# Nanobody variants against a bacterial Aha1-like protein

A leucine on a loop of the target sat amid the modelled binding site, with a helical face to one side and polar strand residues to the other. That target was the Activator of Hsp90 ATPase homologue 1/2-like C-terminal domain-containing protein from Bacilli, and the binder was a 115-residue nanobody.

Target sequence: MARYNIENDVVVISLERLMRINPELIYQAWTDADVMRRWFMTSNRSNKSIDLIPEEGRRYEIVDERNGKTNKITGVYQELEAPNRIVMTIGMPELSDKEDTIEVEIFEREPGSDITQMNFQYTAVVPKERRWTTLEYKQQKKEYHDSTAHGFENMFVKLQDILTEMQKEQEEF

Starting nanobody: QLQLVESGGGLVQAGGSMRLSCAASRNAVLVYMGWHRQAPGKQRELVAKITDAGITYADSVKGRFTISRDNTKNTVYLQMNSLKVEDTAVYYCAAYVMSDFDFYWGQGTQVTVSS

The predicted pose of the binder on its target:
């Protein structure tokens, strides 16, 4: 179950996944353009252009064109510690100038275990609109949290399928 | 699964006013709600949007159109005043849905401004 934080104007979404996938493949899925195009913030039918090199301080950009509309995702890799830790920002400049923060930690559950844990945290500012009461704002933050968590959980189903394919391909070599 | 339900289009004389409404069919947190339009023979263009960063209007409608959102519902409105013949178009509601990380569009409603 995703953890929920409603203090101030920040919403924190925390998700955990257990996978029988080696940590290096999970890390690659967050840092390799050819893998990210298959699962990360993407529709299931579009032409994509990706400018992404996984270096701390470097801005990445994913441009997704469909039906005459451009969907742009951009951000900065802030921390990279292969294969265990990624911190990156994410924004959609066509929607707003804000960027949210993604933190990913990847580790083997126990020494010698074939189970890897991916801890995911998404931190977003959800500003209060002046017309909202305090109660309305709390409800909006909760709805933002629940909707965003649901979206990432659906996205991580795709991620796990892709990782399973990639691991099978490695084993066949 | 999510539907955007538009209402309010029709025929109006130049100088008149019209209000469009768009509601999401279920309660979802929407980061973006807005209106676009497509005139005959032209590309779809932004008219007005509400995002976390505020409200944006196309230059051609500033001072005449007002976008707003219902406090308790995923409903967006477009109040169109001082209408001109060049405002004639199909108007589409758009929303970004966080749970899907994608855009949804309404079916469109025709606005026709007669001289």
């Amino acid at each position: 179950m995703a953890r929920y934080n409603i203090e101030n104007d920040v919403v924190v979404i925390s998700l955990e996944r257990l996978m029988r996938i080696n940590p290096e493949l999970i890390y690659q899925a967050w840092t390799d353009a050819d893998v990210m195009r298959r699962w990360f913030m993407t529709s299931n039918r579009s032409n994509k252009s990706i400018d992404l090199i996984p270096e701390e301080g470097r801005r990445y950009e994913i441009v997704d064109e469909r039906n005459g509309k451009t969907n742009k995702i951009t951000g900065v890799y802030q921390e990279l510690e292969a294969p265990n830790r990624i911190v990156m920002t994410i924004g959609m400049p066509e929607l707003s100038d804000k960027e949210d923060t993604i933190e990913v930690e990847i580790f083997e559950r126990e020494p010698g275990s074939d189970i890897t844990q991916m801890n995911f945290q998404y931190t977003a500012v959800v500003p209060k609109e002046r017309r909202w009461t305090t109660l309305e704002y709390k409800q909006q933050k909760k709805e933002y949290h629940d909707s965003t968590a649901h979206g990432f959980e659906n996205m991580f189903v795709k991620l796990q399928d892709i990782l399973t394919e990639m691991q099978k391909e490695q084993e066949e070599f | 699964q999510l539907q955007l339900v538009e209402s309010g289009g029709g025929l109006v004389q130049a100088g008149g006013s019209m209000r469009l409404s768009c509601a999401a069919s279920r309660n979802a947190v929407l980061v973006y709600m807005g209106w676009h339009r497509q005139a005959p023979g032209k590309q779809r263009e932004l008219v007005a949007k509400i995002t976390d960063a505020g409200i944006t209007y196309a230059d051609s409608v500033k001072g005449r159109f007002t976008i707003s959102r219902d406090n308790t519902k995923n409903t967006v409105y477009l109040q169109m005043n001082s209408l001109k013949v060049e405002d004639t178009a199909v108007y589409y509601c758009a929303a970004y849905v966080m749970s899907d990380f994608d855009f949804y569009w309404g079916q469109g409603t025709q606005v026709t401004v007669s001289s």

Each effect reported here came from a computed assessment of a predicted structure; nothing was measured. Numbering runs sequentially along each chain and follows no antibody scheme.

At the outset, all three of the nanobody's binding loops, CDR1, CDR2 and CDR3, touched that leucine, the target's Leu95. CDR1 and CDR3 also reached the helical face. Each design made one change to the template, meaning the best design up to that point, and was compared with it.

1. Tyr96→Val, in CDR3, was predicted to come out far behind the template if tested. The tyrosine had rested against the target's Met92 and Leu95, and with valine the complex could not be placed with confidence. A short, branched side chain probably could not cover this hydrophobic pair as the ring had. Tyr96 stayed.

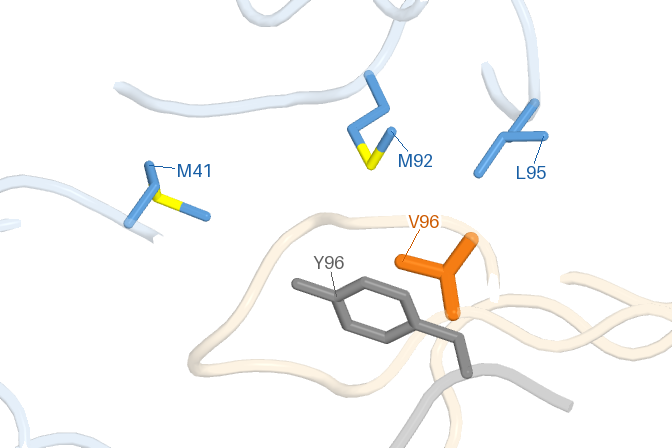
Tyr96→Val, with the old side chain in gray, the new one in orange, and target residues Met41, Met92 and Leu95 in blue. These views use one predicted model apiece and draw its polar contacts as dashes; only those that persist from model to model count as bonds in the text.

2. The Thr51→Asn design, altered in CDR2, was expected to bind more tightly than the template. Like threonine, asparagine hydrogen-bonded to the backbone of target Leu95, and it also lay against target Ser96. The nanobody shifted: its Val31 met target Tyr144 and its Tyr32 reached target Ser96 and Asp100, while CDR3 gave up some contact. The longer polar side chain may have fitted the target loop better, though the gain could also have come from the shift. This became the template.

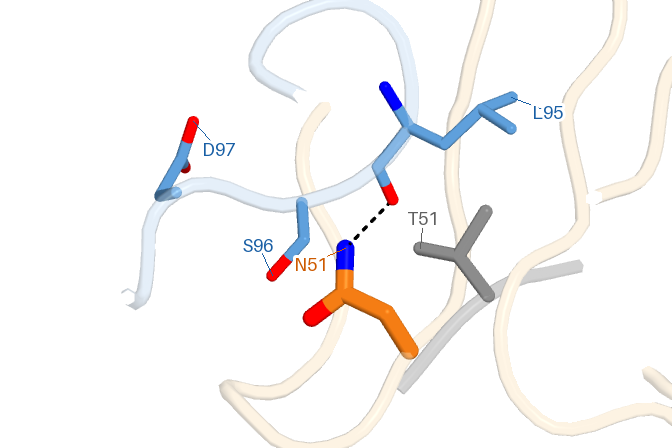
Thr51→Asn beside target residues Leu95, Ser96 and Asp97.

3. Incorporating Asp52→Leu, next along CDR2, greatly boosted predicted affinity. In the template, the aspartate had hydrogen-bonded to the target's Ser96 and touched its Val125 and Pro127, but lay close to its negatively charged Asp100. The pose shifted again, with leucine settling against target Ser96 and Pro127 and forming a backbone-to-backbone hydrogen bond with target Leu95. Relief of charge repulsion, together with nonpolar packing, plausibly explained the gain. Leu52 was carried forward alongside Asn51.

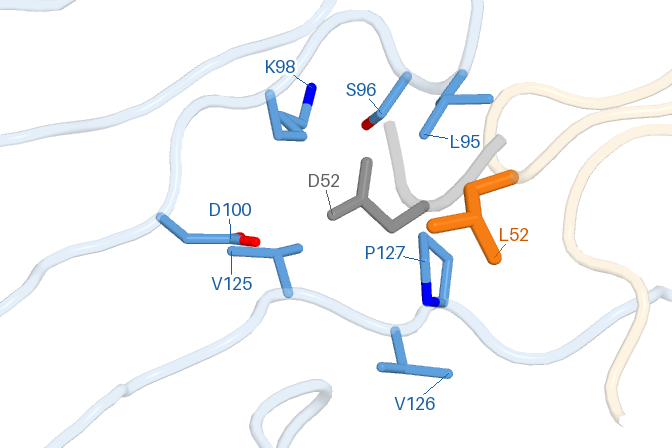
Asp52→Leu among target residues including Leu95, Ser96, Asp100 and Pro127.

4. Under Tyr32→Lys, in CDR1, computed affinity moved sharply downward. The tyrosine had lain against the target's Glu94 and Leu95 and hydrogen-bonded to the glutamate. Lysine touched target Met92 and Leu95 and formed a salt bridge with target Asp100, but the nanobody moved. Although its framework gained contacts, its Lys49 and Asn51 lost their bonds to target Glu94, and its Val31 left target Leu95. The new charge pairing apparently could not repay those losses, and the template stood.

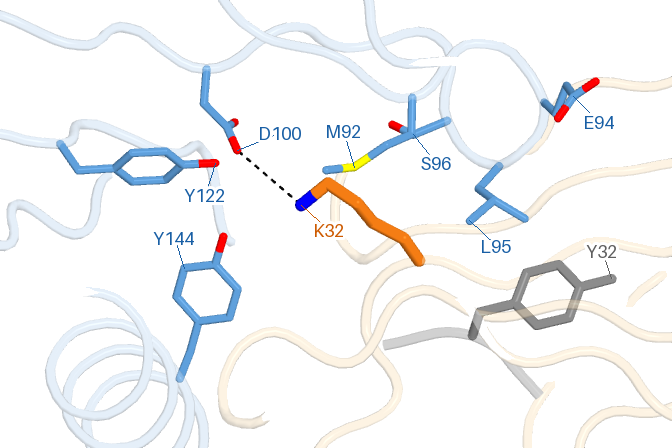
Tyr32→Lys with target residues including Met92, Glu94, Leu95 and Asp100.

5. The Tyr32→Arg design showed much poorer predicted binding. Arginine kept the tyrosine's contact with the target's Leu95, but left its Glu94 for a salt bridge with its Asp100 and a hydrogen bond to its Tyr122. The pose shifted, and the binder's Val31, Lys49 and Asn51 lost the same contacts as with lysine. Both long, positive side chains seemed to draw the nanobody out of an arrangement that the ring supported. Tyr32 was kept.

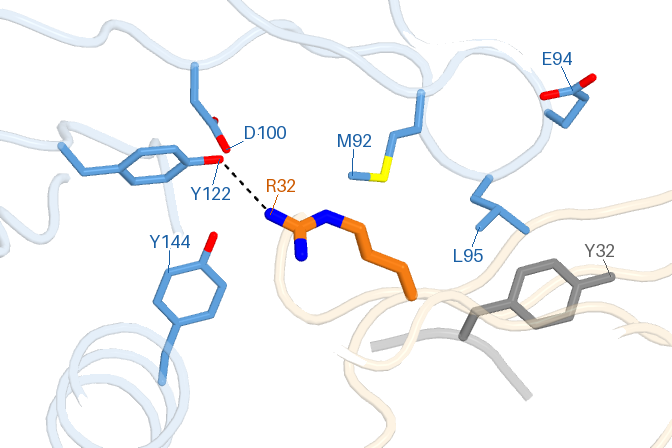
Tyr32→Arg with target residues including Glu94, Leu95, Asp100 and Tyr122.

6. Benchmarked against the template, Ala53→His in CDR2 ranked far lower for predicted binding. Alanine had sat against the target's Asp97, whereas histidine reached its Lys98 and Pro127. The binder's Asn51 switched its hydrogen bond from the backbone of target Glu94 to that of Leu95, and the binder lost its Lys49 salt bridge and Val31 contact. The bulkier side chain probably disturbed how CDR2 lay along the target loop, so alanine remained.

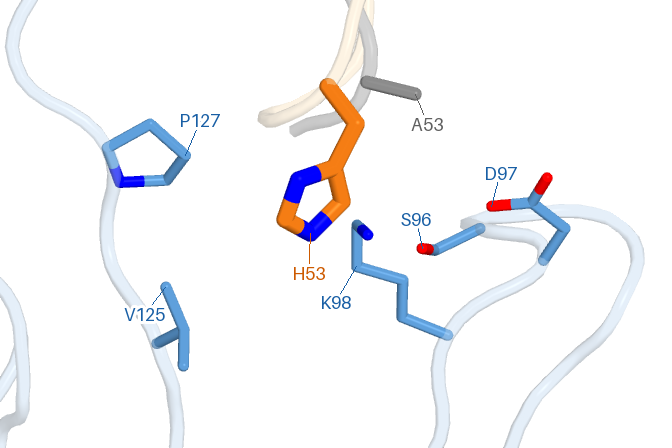
Ala53→His near target residues including Asp97, Lys98 and Pro127.

7. If tested, Asn51→Pro was expected to finish well behind the template. Asparagine had hydrogen-bonded to the backbone of target Glu94 and leaned on target Leu95, while proline only grazed the leucine. Next door, the binder's Leu52 lost its backbone hydrogen bond too. Proline cannot donate a hydrogen bond, as both threonine and asparagine had, and its rigid ring may also have distorted CDR2. The template kept Asn51.

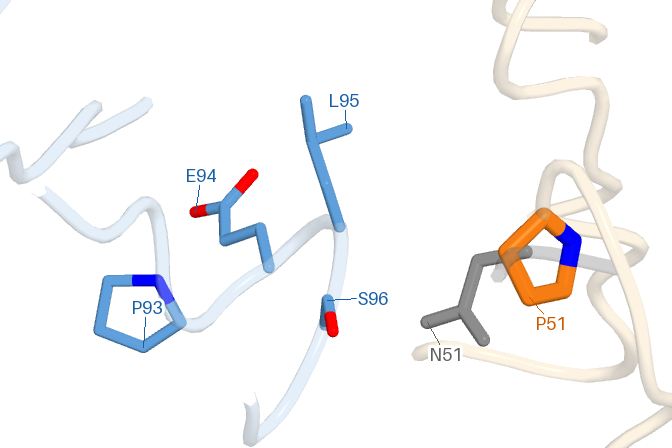
Asn51→Pro alongside target residues Pro93, Glu94, Leu95 and Ser96.

8. The Met98→Gln design, altered in CDR3, was predicted to bind more tightly than the template. Methionine had lain against Tyr144 and Thr148 on the target's helical face. Glutamine kept those contacts, hydrogen-bonded to both residues and also touched target Ser147. Elsewhere, the salt bridge to target Glu129 passed from the binder's Arg69 to its Lys73, and some packing on target Glu94 was lost. An amide of about methionine's length likely suited this hydroxyl-rich patch. Gln98 joined the template.

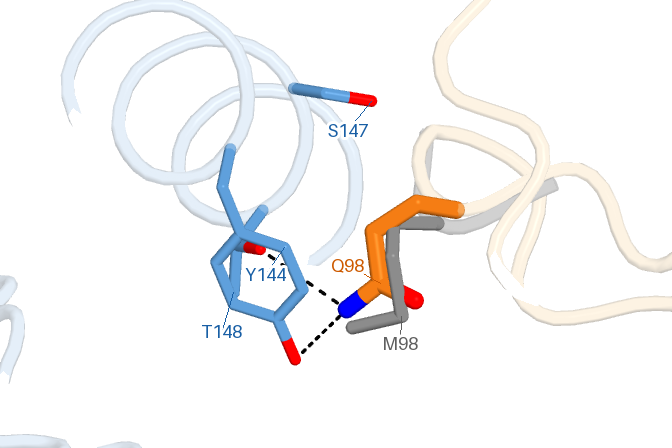
Met98→Gln facing target residues Tyr144, Ser147 and Thr148.

9. Incorporating Asp102→Thr, also in CDR3, left predicted affinity about the same. The aspartate had formed a salt bridge with target Arg66 in the starting design, but in the current template it only brushed that residue. Threonine made no lasting contact with the target, so there seemed to be little to lose or gain. The change was not adopted.

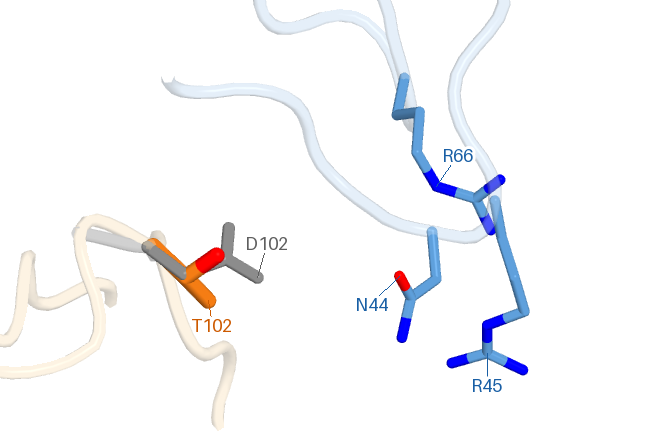
Asp102→Thr with target residues Asn44, Arg45 and Arg66.

10. Under Asp102→Gly, modelled affinity hardly moved. Removing the side chain ended the marginal contact with target Arg66, and glycine found no steady partner. Taken with the threonine result, this suggested that neither charge nor side-chain packing contributed much here. The template retained Asp102.

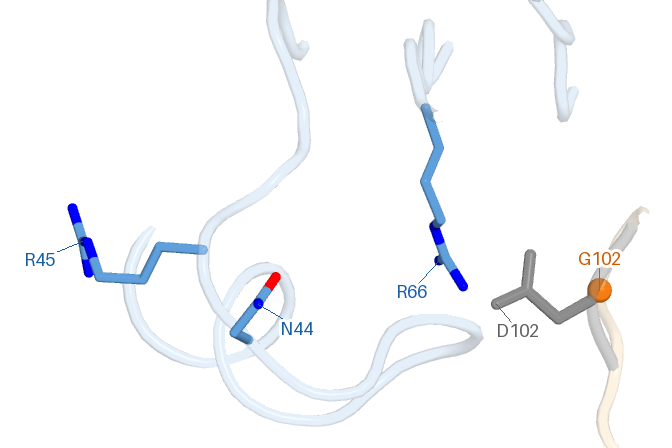
Asp102→Gly with target residues Asn44, Arg45 and Arg66.

11. The Phe101→Ile design, changed in CDR3, showed far poorer computed binding. Phenylalanine had covered a largely hydrophobic patch made of the target's Met41, Thr148, Gly151, Phe152 and Met155. Isoleucine reached all of these except Thr148. Despite new contacts elsewhere, the binder's Gln98 lost its hydrogen bond to target Tyr144, and its Lys73 left target Trp132. Hydrophobicity alone was apparently not enough, perhaps because a flat ring lies better over a helix glycine than a branched chain does. Phe101 stayed.

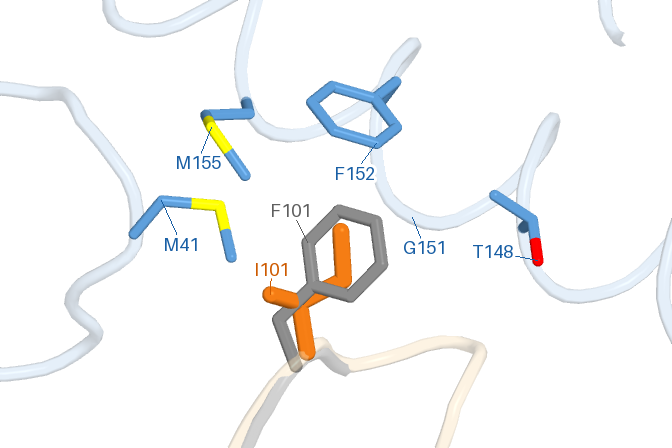
Phe101→Ile against target residues Met41, Thr148, Gly151, Phe152 and Met155.

12. Set against the template, Phe103→Pro in CDR3 ranked much lower for predicted binding. The phenylalanine had rested on the target's strand residues Lys69 and Asn71. The proline design gave no reliable pose, so its contacts could not explain the result. Loss of the ring and a constrained CDR3 backbone were both possible causes, and the template was unchanged.

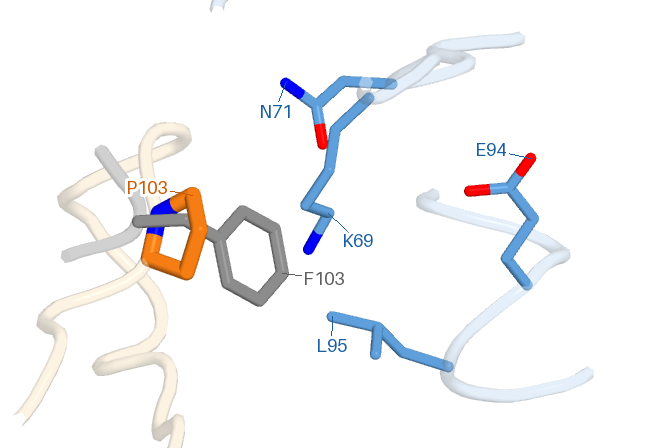
Phe103→Pro with target residues Lys69, Asn71, Glu94 and Leu95.

13. Phe101→Trp was predicted to come out about level with the template if tested. Tryptophan covered the same target residues as phenylalanine and added a hydrogen bond to the backbone of target Gly151, with no clear benefit. Read alongside isoleucine, this suggested that the patch favored an aromatic face and had room for a larger one. Phenylalanine remained in the template.

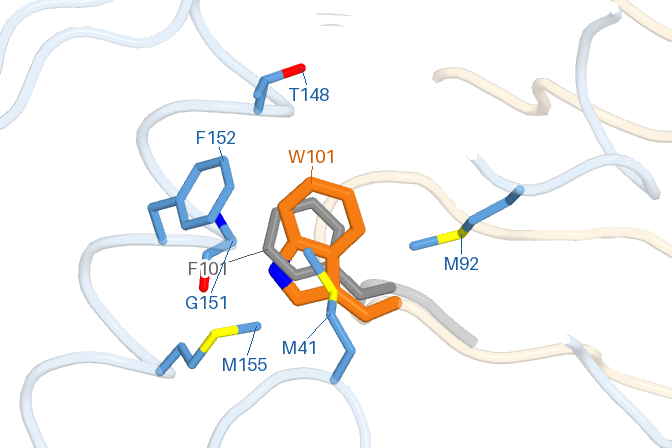
Phe101→Trp against target residues including Met41, Gly151, Phe152 and Met155.

14. The Tyr96→Arg design was expected to bind far less tightly than the template. Where tyrosine had covered the target's Met92 and Leu95, arginine yielded no trustworthy arrangement from which to read contacts. It had the length that valine lacked, but would have brought a charge to a nonpolar surface. Both results were consistent with a need for a large, uncharged ring, and Tyr96 was kept.

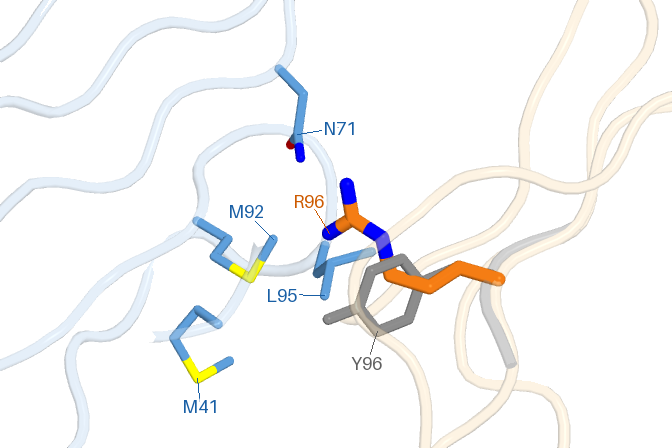
Tyr96→Arg, laid onto the earlier design's pose, with target residues Met41, Asn71, Met92 and Leu95.

15. Incorporating Val31→Thr, in CDR1, did not appreciably alter predicted affinity. Valine had touched the target's Leu95, whereas threonine touched its Tyr144, and the binder's Tyr32 picked up a contact with target Lys69. The two side chains are nearly the same shape, and one contact seemed to substitute for another. The template kept valine.

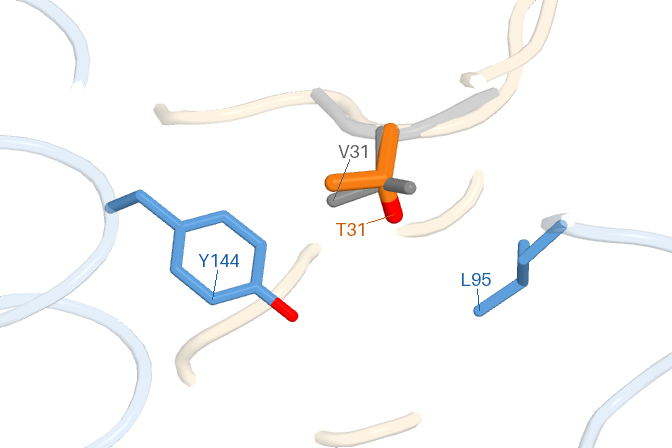
Val31→Thr with target residues Leu95 and Tyr144.

16. Under Gln98→Tyr, computed affinity fell steeply. Tyrosine lay against the target's Leu95 and Tyr144, but lacked glutamine's hydrogen bonds and no longer touched target Ser147 or Thr148. The binder's Lys73 also lost hold of target Glu129 and Trp132. The rigid ring was probably too bulky to follow the helical face as methionine and glutamine had. Gln98 stayed.

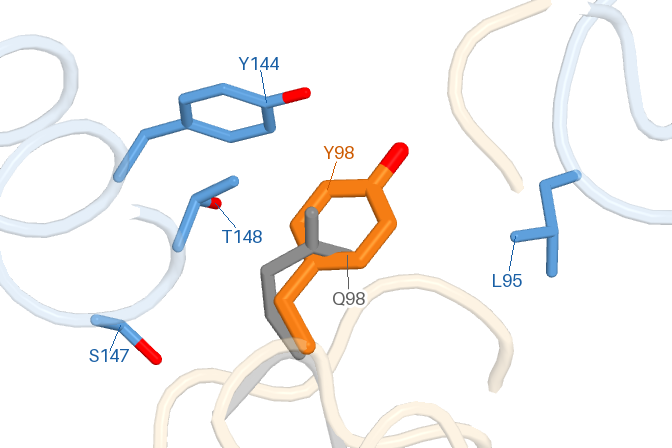
Gln98→Tyr with target residues Leu95, Tyr144, Ser147 and Thr148.

The best overall was design 8, which carried Thr51→Asn, Asp52→Leu and Met98→Gln. It ranked far above the starting nanobody for predicted binding, and its interface was modelled with confidence.

Final nanobody: QLQLVESGGGLVQAGGSMRLSCAASRNAVLVYMGWHRQAPGKQRELVAKINLAGITYADSVKGRFTISRDNTKNTVYLQMNSLKVEDTAVYYCAAYVQSDFDFYWGQGTQVTVSS

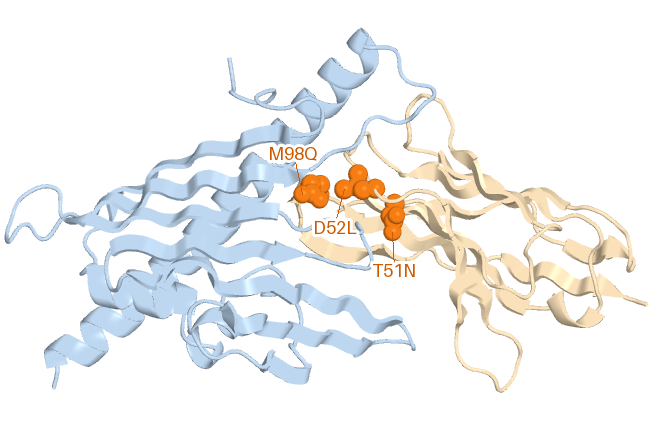
The whole final complex, with the target in pale blue, the binder in pale orange, and the side chains that differ from the start as orange spheres.

So what did this target want from a binder? Around its Met92 and Leu95, the predictions favored uncharged aromatic cover, supplied by the binder's Tyr32 and Tyr96. Along the same target loop, they favored a closely fitted CDR2: a hydrogen-bonding asparagine at 51, a nonpolar leucine at 52 and a small alanine at 53, with the binder's Lys49 paired to target Glu94.

On the helical face, the predictions favored a slender, polar glutamine at binder position 98 and an aromatic ring, phenylalanine or tryptophan, at 101. They also favored keeping the binder's Phe103 against target Lys69 and Asn71, although only proline was tried in its place. Binder positions 31 and 102 tolerated the changes made there.

What the predictions argued against in the binder was positive charge at 32 or 96, negative charge at 52, bulky rings at 53 or 98, branched aliphatic side chains in place of the rings at 96 or 101, and proline at 51 or 103. Even a new salt bridge was a poor trade when it came with losing the existing grip on the target's Glu94 and Leu95.